# Reading a minibinder interface, step by step

The target is a ubiquinol-cytochrome C chaperone from Pseudomonadota, possibly a single domain of it.

Target sequence: MLKSLLKSRSDKALGAELCAAIGTQARNPVFFTAFAVPDTIDGRFDMVAIHAWLVLERLRELGMKDVSQGVVDTLFSSFDESLRDLGVGDIGIGHRMKKMADAFYGRLTAYREAKDADGLKEAVIRNVYRGDTARASEAASLAGYIAAATAALGNCDMASGVVAFGDVSSFVRRSP

The starting design is a 63-residue minibinder with three helices: SKEEVEELIKILHLFTLNEESDKLVKKFVKEEFEKGKSPEEIFDGALDLIEEYDKKRREEKKQ

The predicted pose of the binder on its target:
Amino acid sequence: MLKSLLKSRSDKALGAELCAAIGTQARNPVFFTAFAVPDTIDGRFDMVAIHAWLVLERLRELGMKDVSQGVVDTLFSSFDESLRDLGVGDIGIGHRMKKMADAFYGRLTAYREAKDADGLKEAVIRNVYRGDTARASEAASLAGYIAAATAALGNCDMASGVVAFGDVSSFVRRSP
Amino acid sequence: SKEEVEELIKILHLFTLNEESDKLVKKFVKEEFEKGKSPEEIFDGALDLIEEYDKKRREEKKQ
């Protein structure tokens, strides 16, 4: 009984709150300056994908499948809402949105399959830095941030919609 | 609806490169919505707009 009352918040509303937190952290300028993530649509997408992965993995650990769906729906279905009202759902997904969703799930798979620190660094080099080994120092710093953010989210119950990824600036390195 | 416009702007903000491109996208979304374009068409067009913006600024830096 108490658990059902604690879940009275809409899973859609909670998913949207988590998506807002993902976006806020992913747009931190430090990623595109000190971490040398390319400041392009692709680089912006990569930061969203990493932070969404962090949130979705924590939600999976907690068994919060409906909230996870709310996050994904917020990211990918907002443009499709009016077409779904007309009964044209799957047909209404645009080419760019579908390609973005496919790339997103590919990145989630890559990060989940990274079983250790070396695997995570390699996934980061491939997905964020497009295989540019000159960015190995930045990739190591970013992977260190991701590991710390994983631990920080481990202390979040997620039901409040308030999440803390930790301070990304603390992983900035002044020289390679 | 107006709520759909606001949601589109919020999602597209994830991908804008600076304040200038964000303003261009907001204007584009509102104008295309008033023209009766679907949310799908608006999203695809807005991403194209951001890509065109980035390409143009990169070409200007090479000159």
């Amino acid at each position: 009984m108490l658990k059902s009352l604690l879940k009275s918040r809409s899973d859609k509303a909670l998913g949207a709150e988590l998506c807002a937190a993902i976006g806020t952290q992913a747009r931190n300028p430090v990623f595109f300056t000190a971490f040398a993530v390319p400041d392009t649509i692709d680089g912006r997408f990569d930061m969203v994908a990493i932070h969404a992965w962090l949130v979705l993995e924590r939600l999976r650990e907690l068994g919060m499948k409906d909230v996870s769906q709310g996050v994904v729906d917020t990211l990918f279905s907002s443009f499709d809402e009016s077409l779904r009202d007309l009964g044209v759902g799957d047909i209404g997904i645009g080419h760019r949105m579908k390609k973005m969703a496919d790339a997103f799930y590919g990145r989630l798979t890559a990060y989940r399959e990274a079983k250790d620190a070396d695997g995570l660094k390699e996934a980061v080099i491939r997905n964020v830095y497009r295989g540019d080994t000159a960015r190995a120092s930045e990739a190591a710093s970013l992977a260190g941030y991701i590991a710390a953010a994983t631990a920080a989210l481990g202390n979040c119950d997620m039901a409040s919609g308030v999440v803390a990824f930790g301070d990304v600036s603390s992983f900035v390195r002044r020289s390679p | 609806s107006k709520e759909e416009v606001e949601e589109l702007i919020k999602i597209l903000h994830l991908f804008t490169l600076n304040e200038e491109s964000d303003k261009l996208v907001k204007k584009f979304v509102k104008e295309e919505f008033e023209k009766g374009k679907s949310p799908e068409e608006i999203f695809d067009g807005a991403l194209d707009l951001i890509e065109e913006y980035d390409k143009k600024r990169r070409e200007e830096k090479k000159q």

The binder's first helix lays Leu8, Ile11, Leu14 and Phe15 against target Phe79, Leu75, Val48 and Met100, respectively. Around the end of that helix, backbone hydrogen bonds reach target Arg27. In the binder's third helix, Phe43 sits against target Phe79, Arg96, Met97 and Met100, while Asp48 and Glu51 form salt bridges with target Arg96.

Every structure and binding outcome here is a prediction from modelling, not a measurement. Each step makes several substitutions in the running best, initially this design, and is compared with it.

## Step 1

How do E19F, E40S and K61E look for predicted binding?

Prediction: Poor; binding deteriorates. Binder Ser40 adds hydrogen bonds to target Asp90, while positions 19 and 61 make no lasting contact before or after. The binder also shifts, its Leu14 losing target Arg27 and Val48 and its Leu17 losing target Thr40. These losses may outweigh the gains.

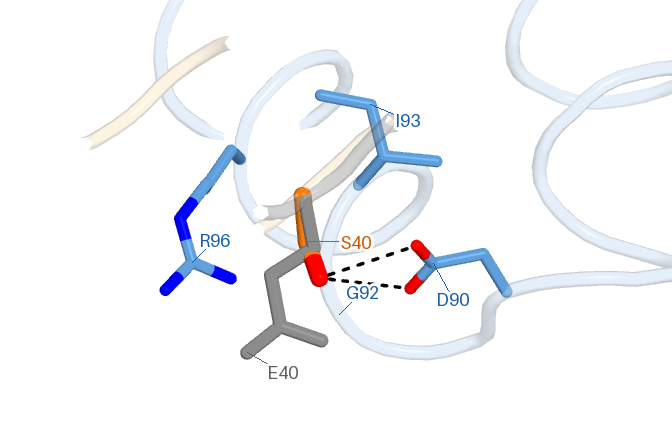
E40S near target Asp90, Gly92 and Ile93, with the old binder overlaid on the new pose (old side chain gray, new orange, target residues blue). In every panel, a dashed line is a polar contact in that particular model; some don't hold up in repeat predictions, and the text doesn't count them.

## Step 2

Suppose we introduce L17E, P39R and D44P. What happens in the model?

Prediction: Binding decreases sharply, and no reliable placement emerges. Binder Leu17 had rested on target Thr40, Pro39 on target Phe79, and Asp44 on target Gly94 and Arg96. Proline at 44 may disrupt the third helix, and glutamate at 17 may repel target Asp39.

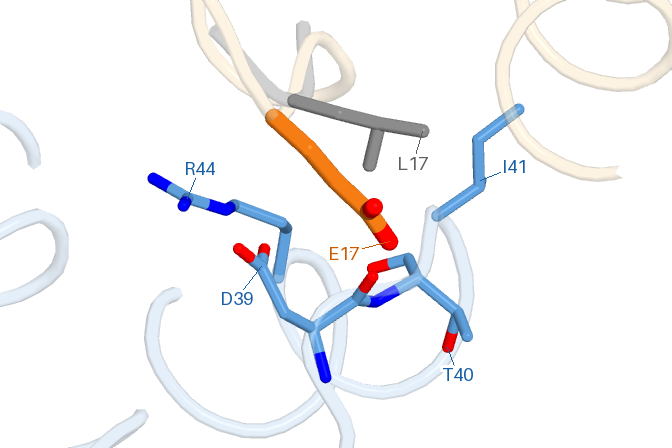
L17E overlaid on the earlier pose, near target Asp39, Thr40 and Arg44.

## Step 3

Will E7L, I50M and E51L let the modelled binder engage more strongly?

Prediction: No, less strongly. The binder adopts a different pose, with its Leu7 reaching target Leu83 and Leu86. In its third helix, Met50 only grazes target Ile41, and Leu51 cannot keep glutamate's salt bridge to target Arg96. The added hydrophobic contact apparently fails to compensate.

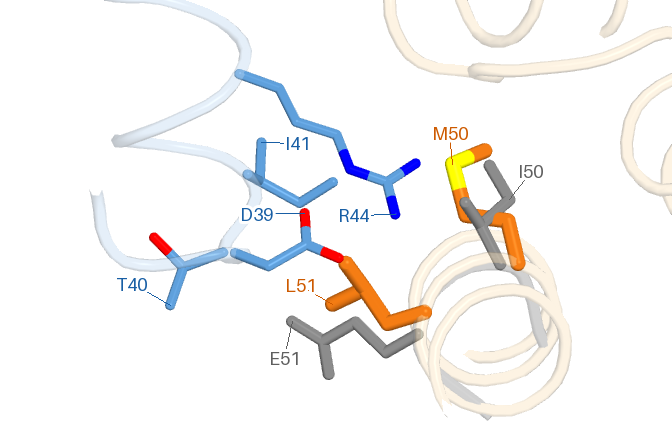
E51L and I50M near target Thr40 and Ile41, with the old binder overlaid on the new pose.

## Step 4

Do L17S, N18P and E19F help or hurt?

Prediction: They help, and the variant becomes the running best. In the binder's first loop, Ser17 trades leucine's contact with target Thr40 for hydrogen bonds to target Asp39 and Arg27. Positions 18 and 19, previously unengaged, join in: Pro18 meets target Arg27 and Phe32, and Phe19 covers target Pro29, Phe32, Thr33 and Asp39. Phe19 found no partner in step 1, so its new neighbours may position it.

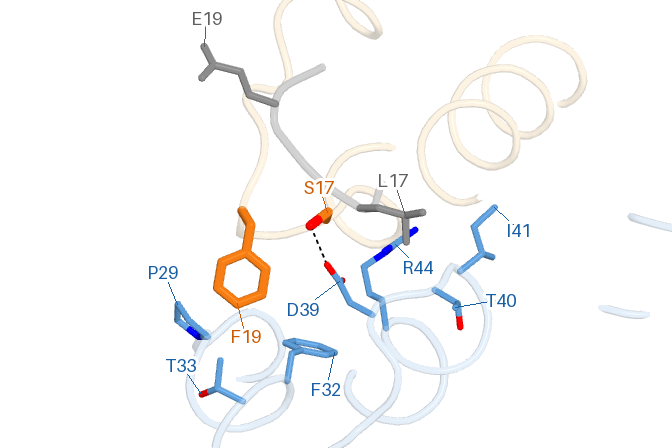
L17S and E19F beside target Pro29, Phe32, Thr33 and Asp39.

## Step 5

How do F19N, D22W and R57H look in the model?

Prediction: Very poor; binding deteriorates greatly. Small, polar Asn19 gives up the binder's ring contacts around target Pro29 and Phe32. Binder His57 loses arginine's salt bridge to target Asp39, and Trp22, in the second helix, finds no partner to offset either loss.

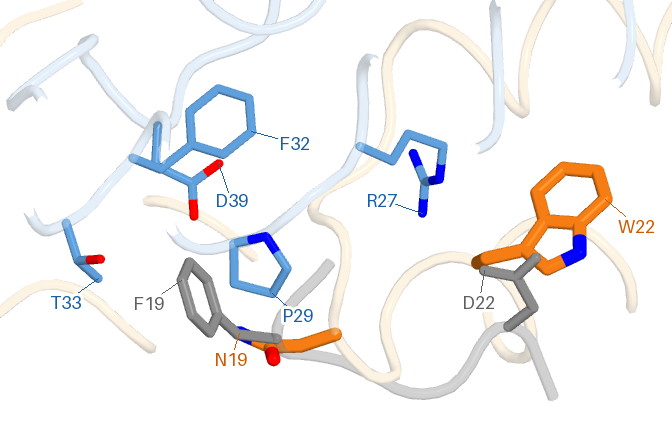
F19N and D22W near target Arg27, Pro29 and Phe32.

## Step 6

What happens to modelled binding with F15E, S17E, D44E and D48Q?

Prediction: Binding decreases steeply, leaving the pose uncertain. Binder Phe15 had nestled among target Ile41, Phe45, Phe79 and Met100, where a charge is probably costly. Binder Ser17's hydrogen bond to target Asp39 and Asp48's salt bridge to target Arg96 are also at stake, so no single cause stands out.

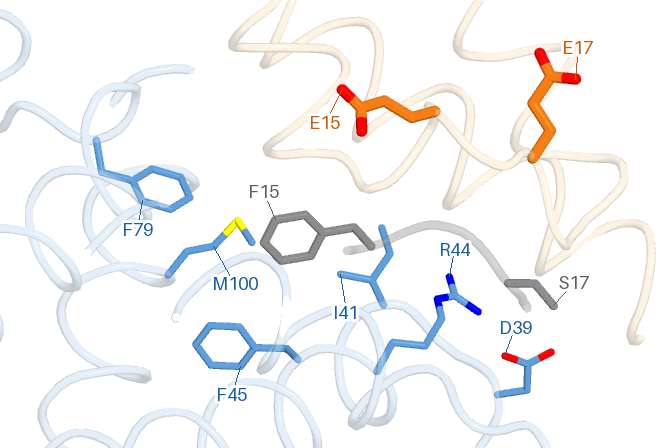
F15E and S17E overlaid on the earlier pose, near target Asp39, Phe45 and Met100.

## Step 7

Will F19R, D44V, E51Q and R58Q tighten the predicted grip?

Prediction: No, it loosens. Binder Arg19 forms a salt bridge with target Asp39 but abandons the surface the ring covered. In the third helix, Val44 loses a backbone hydrogen bond to target Arg96, and neutral Gln51 loses a salt bridge to it. One new charge pair seems insufficient compensation.

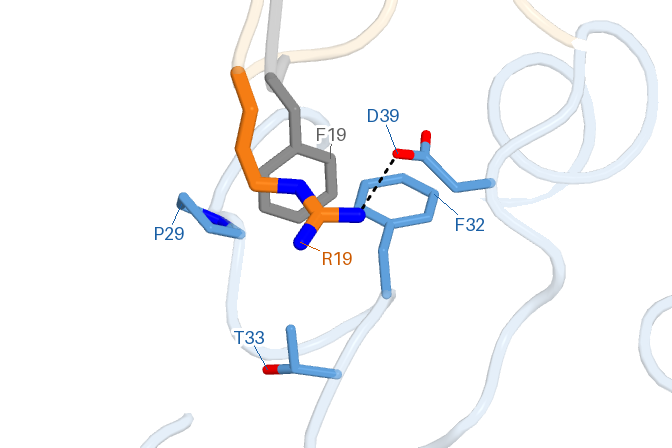
F19R beside target Pro29, Phe32, Thr33 and Asp39.

## Step 8

Do T16Y, E40Q and R58S help or hurt?

Prediction: They hurt. Binder Tyr16 keeps a backbone hydrogen bond to target Arg27 but loses threonine's other bonds to Arg27 and Arg44. Its loop neighbours also release Arg27, suggesting that the bulky ring unsettles them. Binder Gln40 still touches target Ile93, and position 58 had little contact to lose.

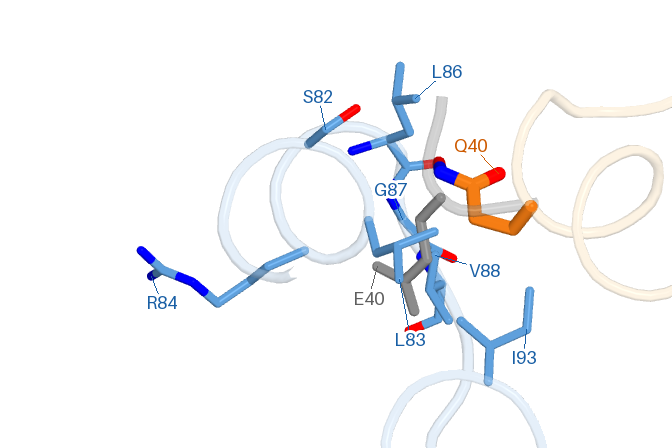
E40Q near target Leu83, Leu86 and Ile93.

## Step 9

How do E7Q, K23E, F33M and E40S look for predicted binding?

Prediction: Promising; binding improves, and all four are carried forward. Binder Gln7 brushes target Ser78, and Ser40 lies lightly against target Gly92, Ile93 and Gly94. Positions 23 and 33, in the second helix, stay out of contact. The contacts do not explain the gain.

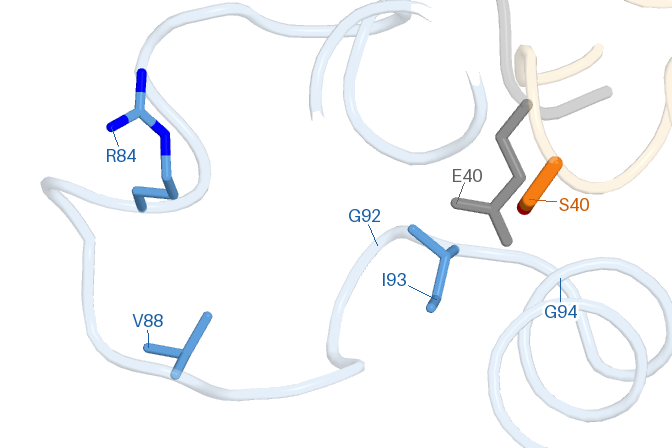
E40S beside target Gly92, Ile93 and Gly94.

## Step 10

Suppose we introduce E4W, L14S, P18W and D54Y. What does the model expect?

Prediction: Binding decreases greatly, with no dependable binding arrangement. Binder Pro18 had fitted against target Arg27 and Phe32, where tryptophan may be too large. Tyrosine cannot reproduce binder Asp54's salt bridge to target Arg44, and serine at 14 removes hydrophobic bulk near target Val48.

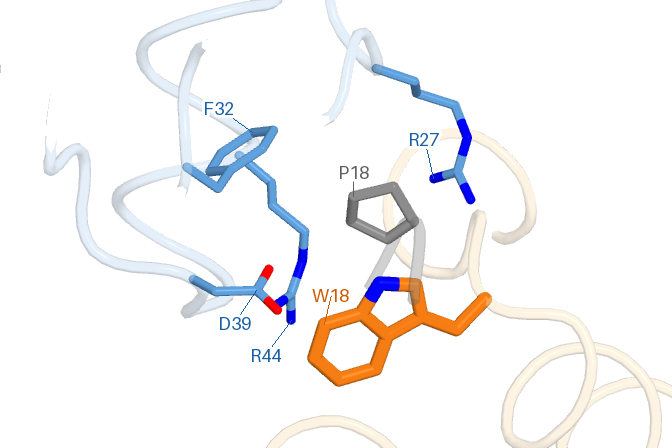
P18W overlaid on the earlier pose, near target Arg27 and Phe32.

## Step 11

Will E4I, F15M and K62A let the modelled binder engage more strongly?

Prediction: Yes, more strongly, making this the running best. Binder Glu4 only skimmed target Phe79, whereas Ile4 settles on target Ser82 and Leu86. Nearby, binder Ser1 reaches Leu86 and Gln7 hydrogen-bonds to Ser82. Flexible Met15 keeps target Met100 and exchanges Phe45 for Ile41; Ala62 stays clear. Better seating of the first helix plausibly outweighs several lost loop hydrogen bonds.

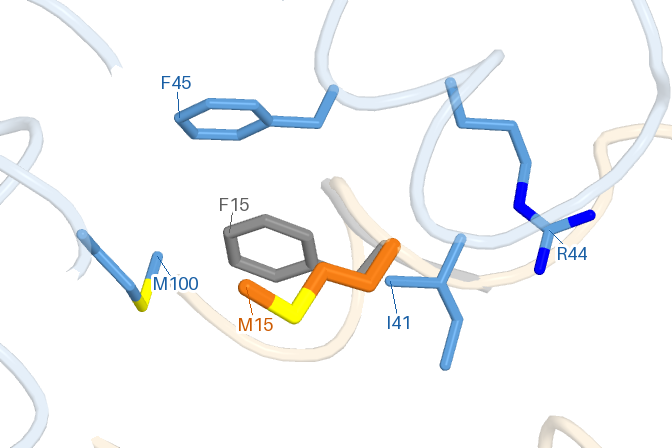
F15M among target Ile41, Arg44, Phe45 and Met100.

## Step 12

Do S1G, I4E and S17D help or hurt?

Prediction: They hurt badly. Binder Gly1 loses target Leu86, Glu4 loses target Ser82, and Gln7 and Leu8 leave target Phe79. In the loop, Asp17 lacks serine's hydrogen bond to target Asp39, as might be expected of two acids.

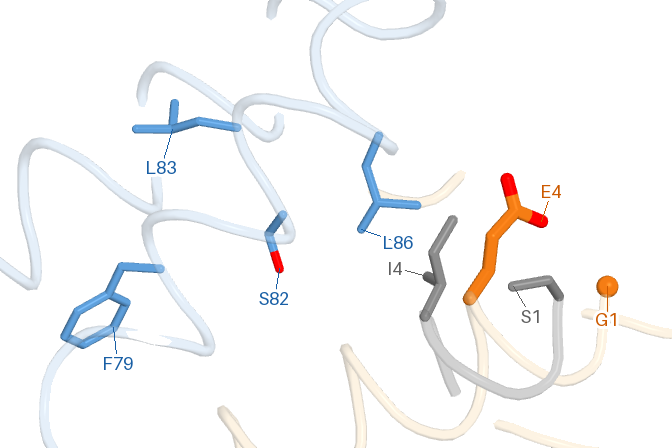
I4E and S1G near target Phe79, Ser82 and Leu86.

## Step 13

How do E3D, L14V and D44P look in the model?

Prediction: Very poor; binding deteriorates markedly. Binder Asp3 no longer crowds the like charge of target Asp85, but shorter Val14 hardly reaches target Val48. Binder Pro44 forfeits a salt bridge to target Arg96 and, lacking a backbone amide hydrogen, may distort its helix.

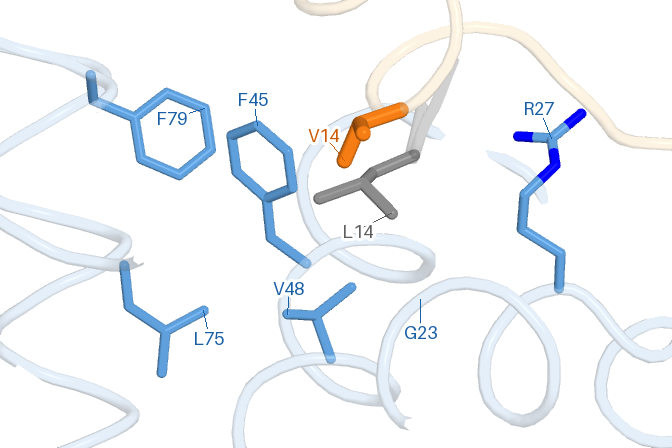
L14V near target Arg27, Val48 and Leu75.

## Step 14

What happens to modelled binding with I4Y, F43L and E51M?

Prediction: Binding decreases. Binder Phe43 spanned target Ile93, Arg96, Met97 and Met100, while smaller Leu43 retains only Met97. Binder Tyr4 loses isoleucine's hold on target Ser82 and Leu86, and Met51 simply keeps target Ile41. Shape appears to matter alongside hydrophobicity.

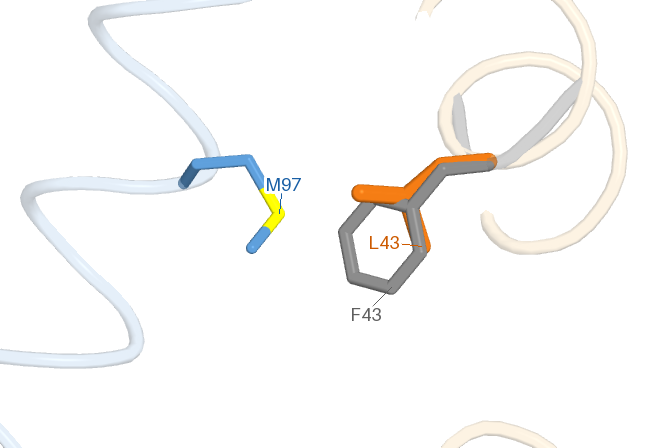
F43L beside target Met97, with the old binder overlaid on the new pose.

## Step 15

Will H13D, P18A, D44L and R57E strengthen the predicted interaction?

Prediction: No, it becomes far weaker, and the binder cannot be placed with confidence. Binder His13 had hydrogen-bonded to target Arg27, and Pro18 had leaned on target Pro29 and Phe32. The other two substitutions remove the charges that paired with target Arg96 and Asp39. Any of these could contribute.

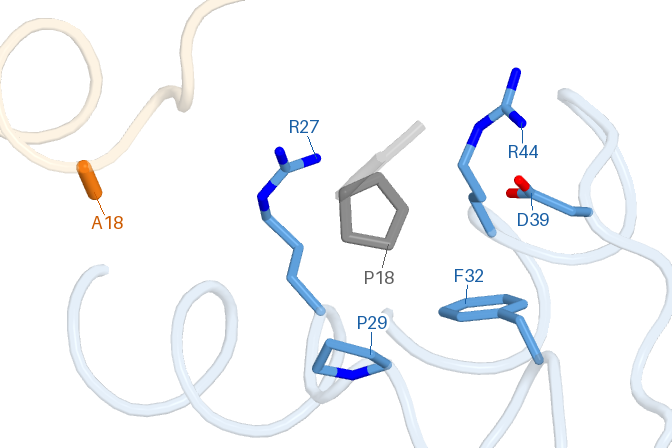
P18A overlaid on the earlier pose, near target Pro29 and Phe32.

## Step 16

Do E3R, S17A, F19M and S40Y help or hurt?

Prediction: They hurt. Binder Arg3 removes a like-charge pairing with target Asp85, but Ala17 has no hydroxyl for target Asp39, and Met19 keeps target Pro29 while losing Thr33. Binder Tyr40 reaches target Leu83 yet drops the hydrogen bonds that serine makes to target Asp90 in the running best.

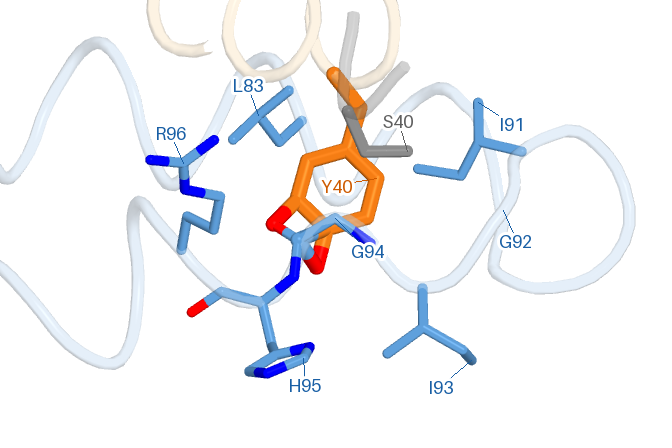
S40Y near target Leu83, Ile93 and Gly94.

## Step 17

How do T16I, E51D and R58K look for predicted binding?

Prediction: Unremarkable, with binding about unchanged, so the running best stays. Binder Ile16 preserves the backbone hydrogen bond to target Arg27, perhaps because it is branched like threonine. Shorter Asp51 eases off target Ile41, and Lys58 gives up only a faint contact with target Thr40.

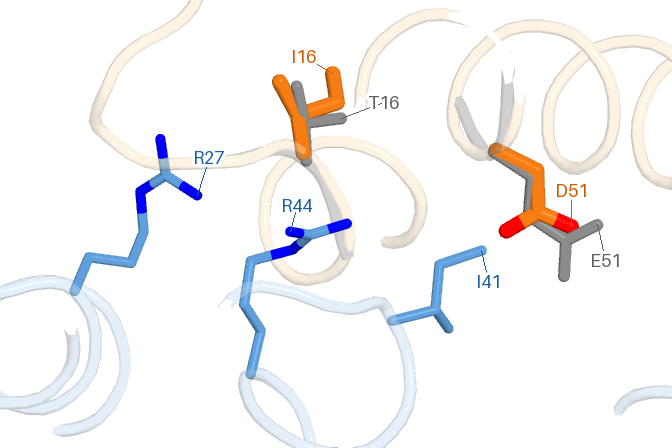
T16I and E51D near target Arg27, Ile41 and Arg44.

## Step 18

Suppose we introduce S17D, S40Y and D54Y. What happens in the model?

Prediction: Binding decreases sharply. Binder Asp17 loses the hydrogen bond to target Asp39, and Tyr40 those to target Asp90. Binder Tyr54 gains contact with target Asp39 and Thr40 but replaces a salt bridge to target Arg44 with a hydrogen bond. Three polar anchors thus seem compromised together.

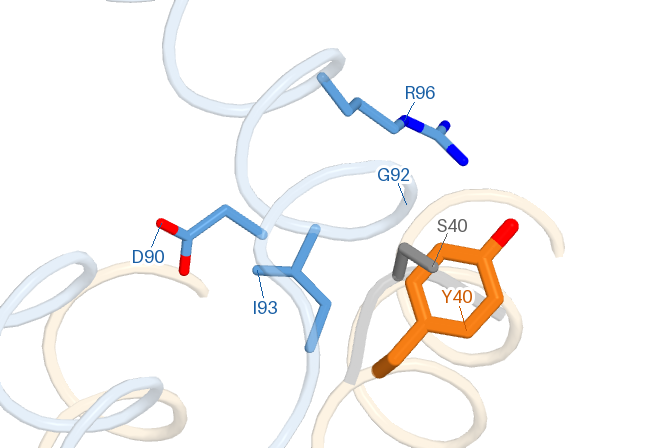
S40Y beside target Asp90, Gly92 and Ile93.

## What this target wants

The best design comes from step 11 and also carries the substitutions of steps 4 and 9. It is predicted to bind far better than the start, with a confidently modelled interface.

Final sequence: SKEIVEQLIKILHLMTSPFESDELVKKFVKEEMEKGKSPSEIFDGALDLIEEYDKKRREEKAQ

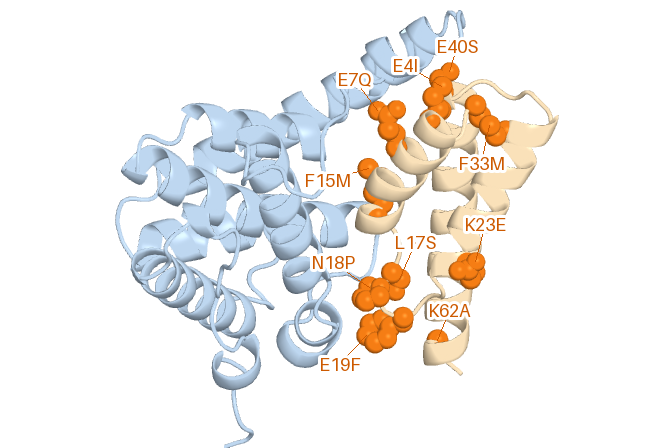
The final complex, with the target pale blue, the binder pale orange and side chains that differ from the start as orange spheres.

Because substitutions always come in groups, each position's role is an inference. The predictions favor a hydrophobic face on the binder's first helix: Ile4 against target Leu86, Leu8 against Phe79, Leu14 against Val48, and Met15 against Ile41 and Met100. In the binder's loop, they favor small, polar Ser17 beside target Asp39, followed by Pro18 and aromatic Phe19 over target Pro29, Phe32 and Thr33. Binder His13 and the backbone at 16 hold target Arg27.

Along the binder's third helix, they favor Phe43's broad ring near target Met97 and Met100, with matched polar partners around it: Ser40 for target Asp90, Asp44 for Arg96, Asp54 for Arg44, and Arg57 for Asp39.

They argue against an acid at binder position 17, proline at 44, charge at 15, smaller side chains at 14 and 43, and tyrosine in place of the hydrogen-bonding residues at 40 and 54.